# Designing a nanobody against a DUF3501 family protein

The target is a DUF3501 family protein from a Deltaproteobacteria bacterium.

Target sequence: MMRPIALEDILGGERYASRRDAIRRRVIAHKQARRVAVGDRMTFLFEDRATVWYQVQEMLWVERITDLERMREELAVYNELLPGPAELSSTLLIAIDDARRVRDELQRLMGIDRHVRLEVGSAARIAGVFEGGRHTDEKLSTVQYVRFPLDPTLLARVATGAPLTLVVDHPNYRGRVPLPEPVRASLAADLGDPAVADRALREVRDGS

Starting nanobody, numbered sequentially along the chain: EVQLVESGGGLVQAGGSLRLSCVASGINVRTADMAWYRQPPGNERDWVATIARLPAEEADSVKGRFTVSRDNAKNTLYLQMNSLEPEDTATYYCWDNGSDIWGQGTLVTVSS

Computed backbone of the complex, before any changes:
Amino acid sequence: MMRPIALEDILGGERYASRRDAIRRRVIAHKQARRVAVGDRMTFLFEDRATVWYQVQEMLWVERITDLERMREELAVYNELLPGPAELSSTLLIAIDDARRVRDELQRLMGIDRHVRLEVGSAARIAGVFEGGRHTDEKLSTVQYVRFPLDPTLLARVATGAPLTLVVDHPNYRGRVPLPEPVRASLAADLGDPAVADRALREVRDGS
Amino acid sequence: EVQLVESGGGLVQAGGSLRLSCVASGINVRTADMAWYRQPPGNERDWVATIARLPAEEADSVKGRFTVSRDNAKNTLYLQMNSLEPEDTATYYCWDNGSDIWGQGTLVTVSS
Repeated sequence: MMRPIALEDILGGERYASRRDAIRRRVIAHKQARRVAVGDRMTFLFEDRATVWYQVQEMLWVERITDLERMREELAVYNELLPGPAELSSTLLIAIDDARRVRDELQRLMGIDRHVRLEVGSAARIAGVFEGGRHTDEKLSTVQYVRFPLDPTLLARVATGAPLTLVVDHPNYRGRVPLPEPVRASLAADLGDPAVADRALREVRDGS
Repeated sequence: EVQLVESGGGLVQAGGSLRLSCVASGINVRTADMAWYRQPPGNERDWVATIARLPAEEADSVKGRFTVSRDNAKNTLYLQMNSLEPEDTATYYCWDNGSDIWGQGTLVTVSS
């Protein structure tokens, strides 16, 4: 299980401001091994301590939050994005380029929560588990939160190098993406060694 | 009733920066799924960036140069635009997914 982001992980306002440009560049680079595009409208970002830390740090800085109790409240919310034990956690963005089609496309994608999975090797499947309430009765929200829980056998296979494929198999949206090696390795490393996510956070925050 | 009011547009030299604001009422920006779109002259309205409860993402064409963020206390969504190029010239709109409401837009012109 990845350790929650704690107050000691948070840079104070002036220290964050002075490092912010460098941190942003390192986070953008880090996300390259955490992003998977499926087709032209769906992108999955696999969350870790580094990506979640950056989001909470940015929010605290923009809102100028210095009150410790408020900081603890925000940390608790952002820590919900972290994967649990034997699990991957991702944010799915549905970005529809043509504003005229946004409503119709989101309507046509209803039910997507039953149509996302990871495949391990040639045959094993891990169904994506969506956070509820991310839709109205008629259309999806553009952002979905999707977890991929692994049983112990699949965990061992993924941690030791099994190929991963991300599949969206909705009647109105289909895509099948073998994960690029940098992405596969990044996810496998998280599952194999809890310390990896700690190092990732230190690297984006501190540069080393 | 949901209302979104953009501001901060204007004329800027290439390489310059602008920050756009979208002040919301009738929704809570903290929990809303919101996005920025832009409409270049004579073209369709295209996606720029999205922010939801937690994560933010930007379109590939602006990644690294534009940042979407919010200030929950002011119920305001921001688009920070750096290293502006003439191709960024457009009317910029904020949008709330839940209500399907658009702002009136704010014009950004980037001169070469």

Every structure and effect described here comes from a computer model's prediction of the interface, and none is measured.

## 1. G98S

The G98S edit, in the binder's CDR3, ranks higher than the starting design. Gly98 has no lasting contact with the target, and serine only grazes the target's Thr136 and Lys139. The binder's neighboring Asn97 gains packing against the target's Ser141 but gives up a hydrogen bond to Lys139, and the binder's Glu44 stops packing against the target's Arg100.

These small exchanges do not clearly explain the gain, though replacing flexible glycine may steady the loop. This mutant becomes the template, the best design so far, on which the next edit is made.

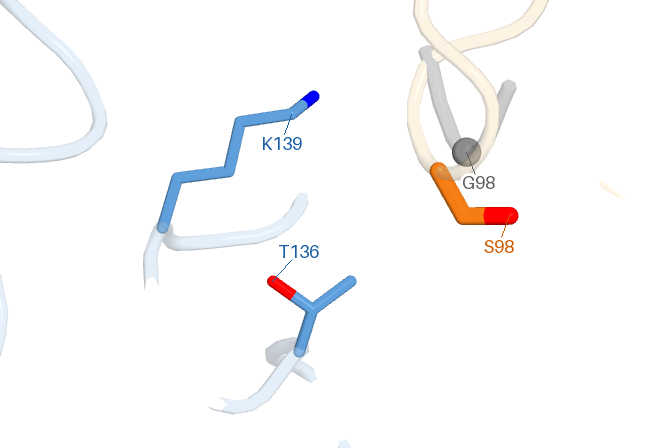
G98S beside the target's Thr136 and Lys139, with the old side chain in gray, the new one in orange and target residues in blue. These views use one predicted model apiece and draw its polar contacts as dashes; the discussion ignores those that don't recur across predictions.

## 2. N97H

With N97H, also in CDR3, the design underperforms the template in silico. Asn97 hydrogen-bonds through its backbone to the target's Lys139, rests against Ser141 and bonds to the backbone of Thr142. Histidine keeps the first two contacts and loses the third, while adding hydrogen bonds to Lys139 and the backbone of Leu140, plus packing against Leu140.

The contacts alone do not account for the drop. Possibly a compact amide suits this target loop better than a ring does. Asn97 stays.

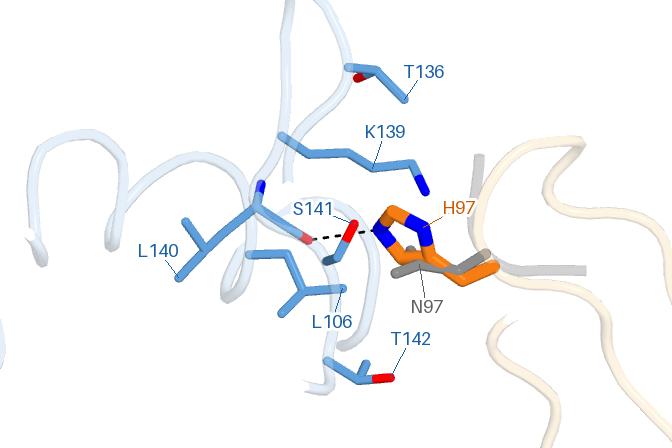
N97H beside the target loop running from Lys139 to Thr142.

## 3. R53K

The CDR2 edit R53K leaves the ranking about where it is. Arg53 forms a salt bridge with the target's Glu131 and lies against Val77 and Tyr145. Lysine preserves the salt bridge and the Tyr145 contact, trades Val77 for Leu81, and adds a hydrogen bond from its backbone to Tyr145. Both side chains are long and positively charged, which plausibly makes them interchangeable here. The template keeps Arg53.

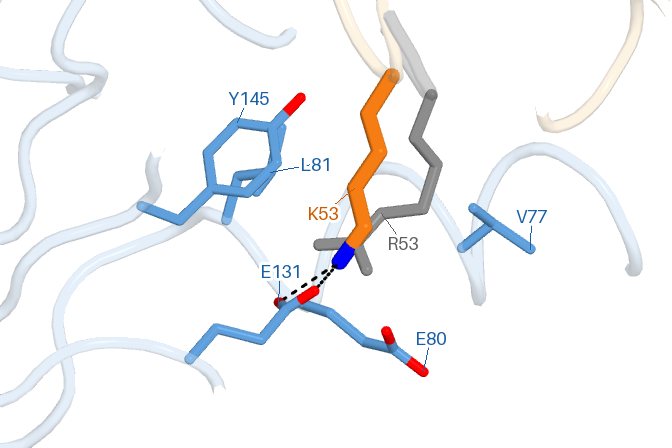
R53K among the target's Val77, Leu81, Glu131 and Tyr145.

## 4. L54Y

The L54Y mutant, changed in CDR2, outperforms the template in silico by a wide margin. Leu54 touches the target's Tyr78 and Leu81. Tyrosine holds both, extends to Val77 and Tyr145, and hydrogen-bonds to the backbone of Val77. Meanwhile, the binder's Arg53 comes close to the like-charged target residue Arg134.

These aliphatic and aromatic target residues form a largely hydrophobic patch, and burying such surface generally favors association. The likely benefit is that, in this template, tyrosine covers more of the patch than leucine does. Tyr54 is carried forward.

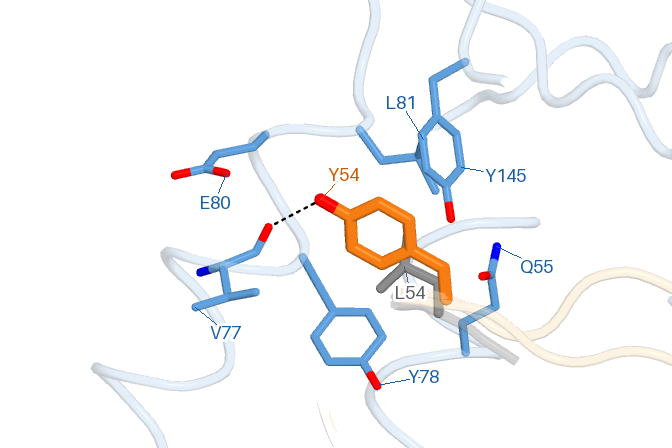
L54Y against the target's Val77, Tyr78, Leu81 and Tyr145.

## 5. W95D

The CDR3 edit W95D ranks far lower than the template. Trp95 packs against the target's Val102 and Thr142. With aspartate, the model finds no reliable placement for the binder, so new contacts cannot be described. A large, mostly nonpolar ring gives way to a short charged group, and the lost packing is a likely cause. Trp95 is retained.

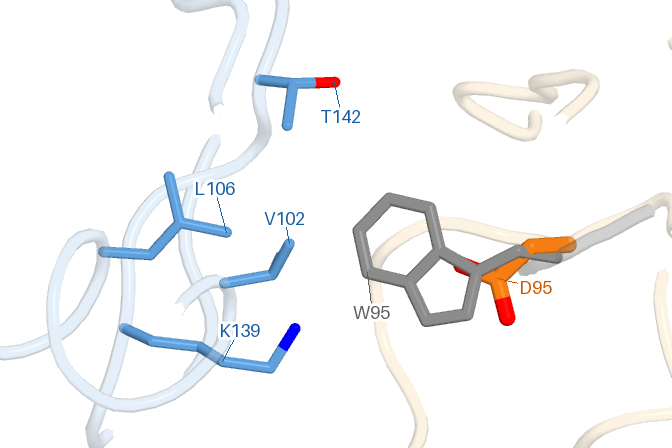
W95D, laid onto the template's pose, near the target's Val102, Leu106 and Thr142.

## 6. P55F

Making the CDR2 edit P55F yields a design that ranks higher. Pro55 contacts only the target's Gln55, whereas phenylalanine settles against Leu45, Thr91, Leu93 and Val143 on the target's strands. A larger hydrophobic side chain appears to suit this mostly nonpolar surface, and removing proline may also free the loop's backbone.

Other binder residues adjust. Asp33 exchanges its hydrogen bond to the target's Ser141 for packing against Val143 and a bond to that residue's backbone. Arg53 leaves the target's Arg134 and gains a backbone hydrogen bond to its Tyr78, while Tyr54 loses the bond to Val77. These shifts may share in the effect. Phe55 joins the template.

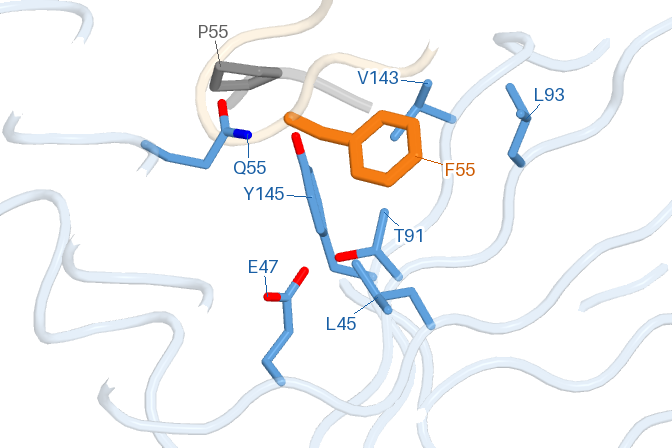
P55F facing the target's Leu45, Gln55, Thr91, Leu93 and Val143.

## 7. Y54W

The Y54W mutant ranks about level with the template. Tyr54 now packs against the target's Val77, Tyr78, Leu81 and Tyr145, and its backbone hydrogen-bonds to Tyr145. Tryptophan keeps all of this, reaches Glu80 and bonds to the backbone of Val77. The patch seems adequately covered already, leaving little for a bigger ring to add. Tyr54 remains.

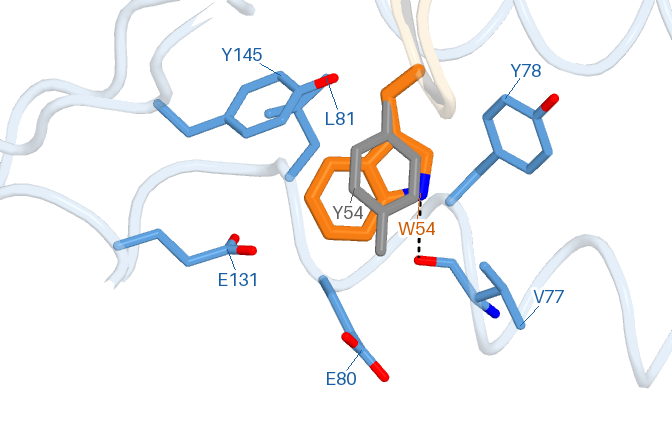
Y54W against the target's Val77, Tyr78, Glu80, Leu81 and Tyr145.

## 8. S98R

With S98R, the ranking is essentially unchanged. Serine only brushes the target's Thr136 and Lys139, while arginine packs against Thr136 without forming a salt bridge. That such different side chains fare alike suggests the earlier gain owes more to replacing glycine than to a particular contact. Ser98 is kept.

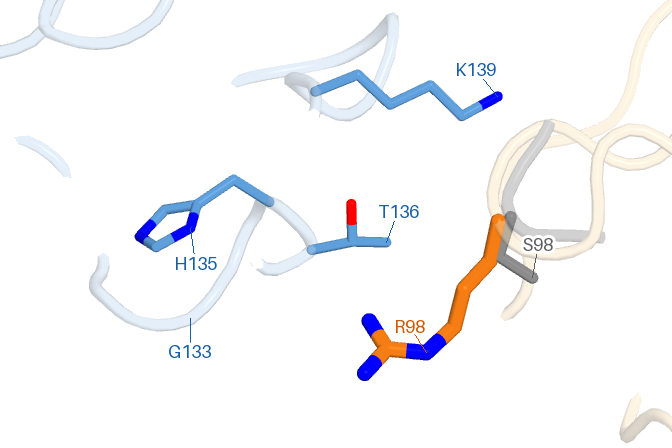
S98R near the target's Thr136 and Lys139.

## 9. W95V

The W95V mutant underperforms heavily in silico. Tryptophan's packing against the target's Val102 and Thr142 disappears, and valine makes no persistent contact in its place. The binder's Asn97 shifts its packing from the target's Ser141 to Thr142.

Valine is nonpolar, so aspartate's charge is unlikely to be the whole story at this position. Both replacements are short, which points to a need for tryptophan's size and reach. The template keeps Trp95.

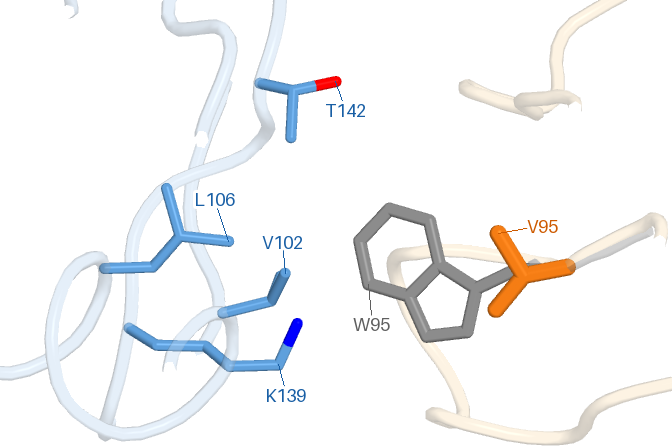
W95V near the target's Val102, Leu106 and Thr142.

## 10. R53K

Made on the template that now carries Tyr54 and Phe55, R53K again ranks about the same. Arg53 no longer pairs with the target's Glu131, and its only contact is a hydrogen bond from its backbone to the target's Tyr78. Lysine lacks that bond and just skims Val77, Tyr78 and Tyr145. Neither side chain seems to contribute much in this setting, and Arg53 stays.

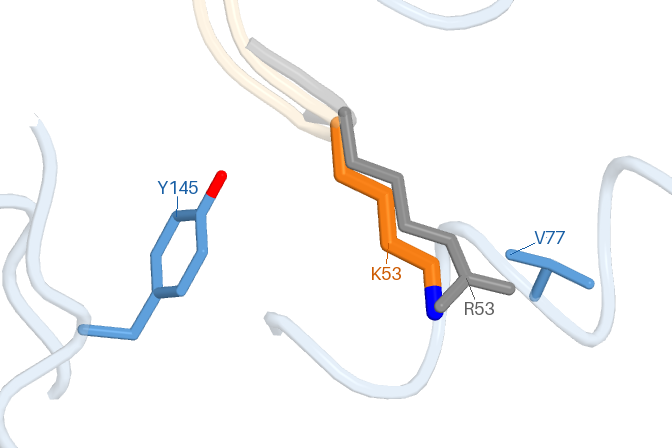
R53K near the target's Val77 and Tyr145.

## 11. D33Q

In CDR1, D33Q ranks lower than the template. Asp33 makes a salt bridge with the target's Arg134, packs against Val143 and hydrogen-bonds to its backbone. Glutamine retains the Val143 contacts, adding packing against Ser141 and a bond to the backbone of Thr142, but the salt bridge is gone. In CDR3, Asn97 moves from the target's Ser141 to Thr142, and Ser98 gains a backbone bond to Lys139.

The added neutral contacts apparently cannot replace the charge pair. Asp33 is retained.

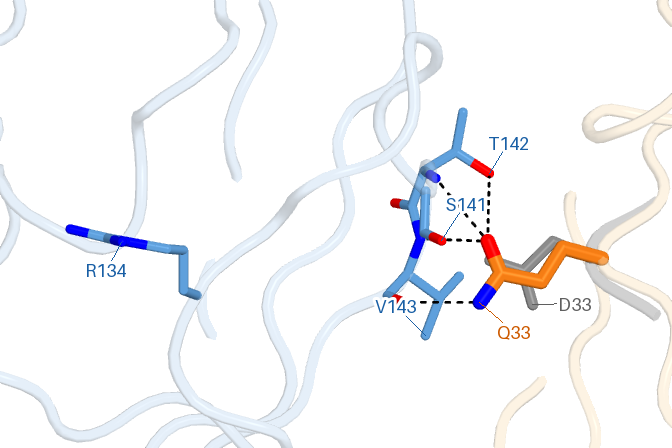
D33Q among the target's Arg134, Ser141, Thr142 and Val143.

## 12. Y54L

Restoring the original residue with Y54L makes no appreciable difference to the ranking. Leucine now matches tyrosine's contacts, packing against the target's Val77, Tyr78, Leu81 and Tyr145 and bonding through its backbone to Tyr145. The binder's Asp100 also gains packing against the target's Arg103.

With Pro55 next door, leucine reaches only part of this patch. Phe55 may position the loop so that a smaller residue can cover it. The value of an edit can thus depend on its neighbors. Tyr54 remains in the template.

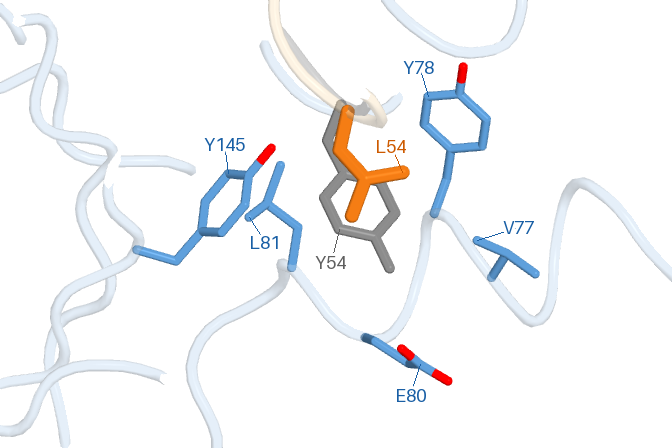
Y54L against the target's Val77, Tyr78, Leu81 and Tyr145.

## 13. F55L

The F55L mutant is on a par with the template. Leucine loses phenylalanine's contact with the target's Leu45 but keeps Thr91, Leu93 and Val143. Hydrophobic packing on those three seems sufficient, with no need for an aromatic ring. Phe55 stays.

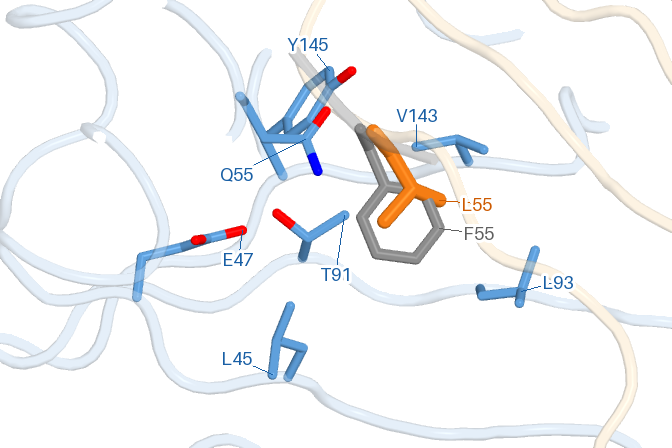
F55L facing the target's Leu45, Thr91, Leu93 and Val143.

## 14. R30Y

The CDR1 edit R30Y ranks neither clearly higher nor lower. Arg30 forms a salt bridge with the target's Glu74 but also sits near the positively charged Arg70. Tyrosine hydrogen-bonds to Glu74 instead. Losing an attraction and a repulsion together may roughly cancel out. Arg30 is kept.

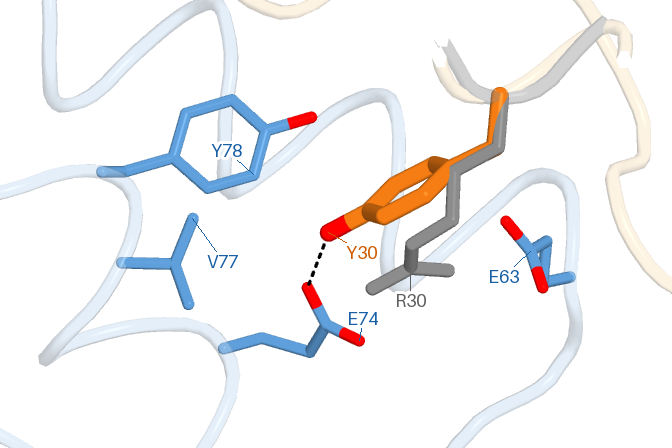
R30Y near the target's Glu63, Glu74, Val77 and Tyr78.

## 15. N97L

With N97L, the design underperforms in silico. In this template, Asn97 hydrogen-bonds to the target's Lys139 and the backbone of Leu140, and packs against Ser141. Leucine keeps only the packing. The binder's Asp33 slips from the target's Val143 to Ser141, and its Tyr37 loses contact with the target's Val102, although Ser98 gains a backbone bond to Lys139.

Leucine's side chain cannot hydrogen-bond, yet histidine's can and also ranks lower. Asparagine's particular combination of size and polarity may therefore be what fits. Asn97 stays.

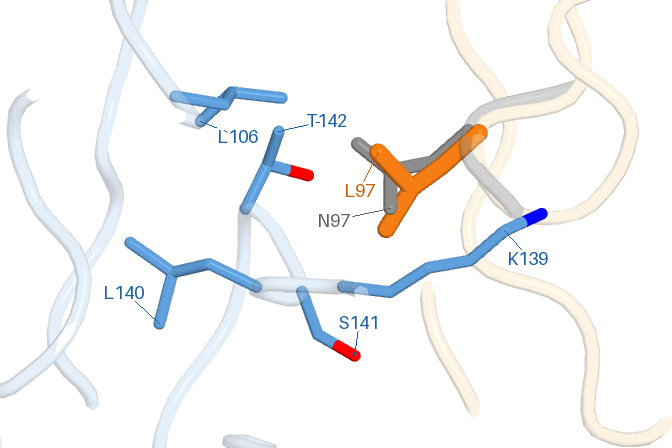
N97L beside the target's Lys139, Leu140, Ser141 and Thr142.

## 16. E57D

The ranking holds about steady under the CDR2 edit E57D. Glu57 forms salt bridges with the target's Lys31 and Arg35 and lies against Leu93. The shorter aspartate loses Lys31 but keeps the other two, suggesting that one charge pair is enough here. The template keeps Glu57.

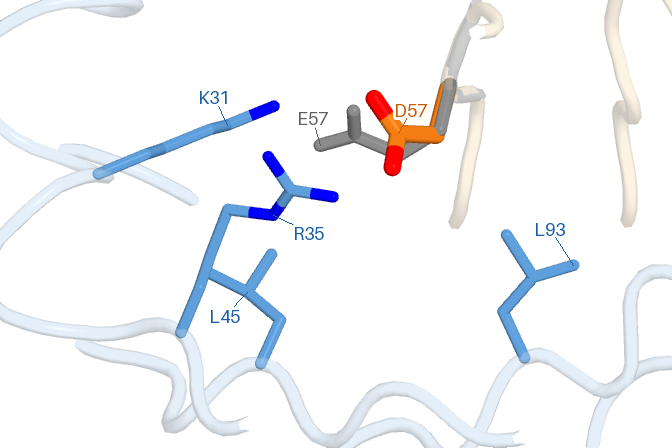
E57D near the target's Lys31, Arg35 and Leu93.

## The resulting design

The best design overall is L54Y/P55F/G98S. It ranks far higher than the starting nanobody, and its interface is predicted with confidence.

Final sequence: EVQLVESGGGLVQAGGSLRLSCVASGINVRTADMAWYRQPPGNERDWVATIARYFAEEADSVKGRFTVSRDNAKNTLYLQMNSLEPEDTATYYCWDNSSDIWGQGTLVTVSS

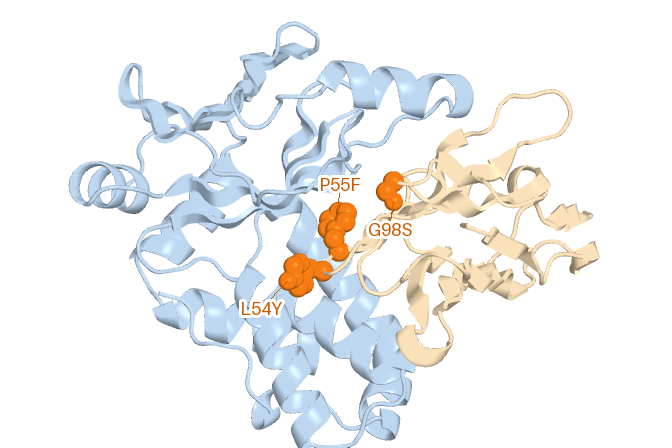
The whole final complex, with the target in pale blue, the binder in pale orange and the side chains changed by L54Y/P55F/G98S as orange spheres.

## What this target wants from a binder

The predictions favor hydrophobic side chains at binder positions 54 and 55. Position 54 covers the target's Val77, Tyr78, Leu81 and Tyr145: tyrosine beats leucine beside Pro55, while tyrosine, tryptophan and leucine do about equally well beside Phe55. At position 55, phenylalanine or leucine suits the target's Thr91, Leu93 and Val143.

They also favor three original binder residues: bulky Trp95 against the target's Val102 and Thr142, compact polar Asn97 along its Lys139 to Ser141 loop, and acidic Asp33 opposite its Arg134. Binder positions 30, 53, 57 and 98 tolerate the alternatives tried, although serine at 98 is preferred to glycine. The framework's Tyr37, Arg45 and Trp47 lie along the target's stretch from Leu93 to Val102, but their importance is untested.

For the best predicted binding, avoid shrinking Trp95, neutralizing Asp33, replacing Asn97 with histidine or leucine, or returning to proline at position 55.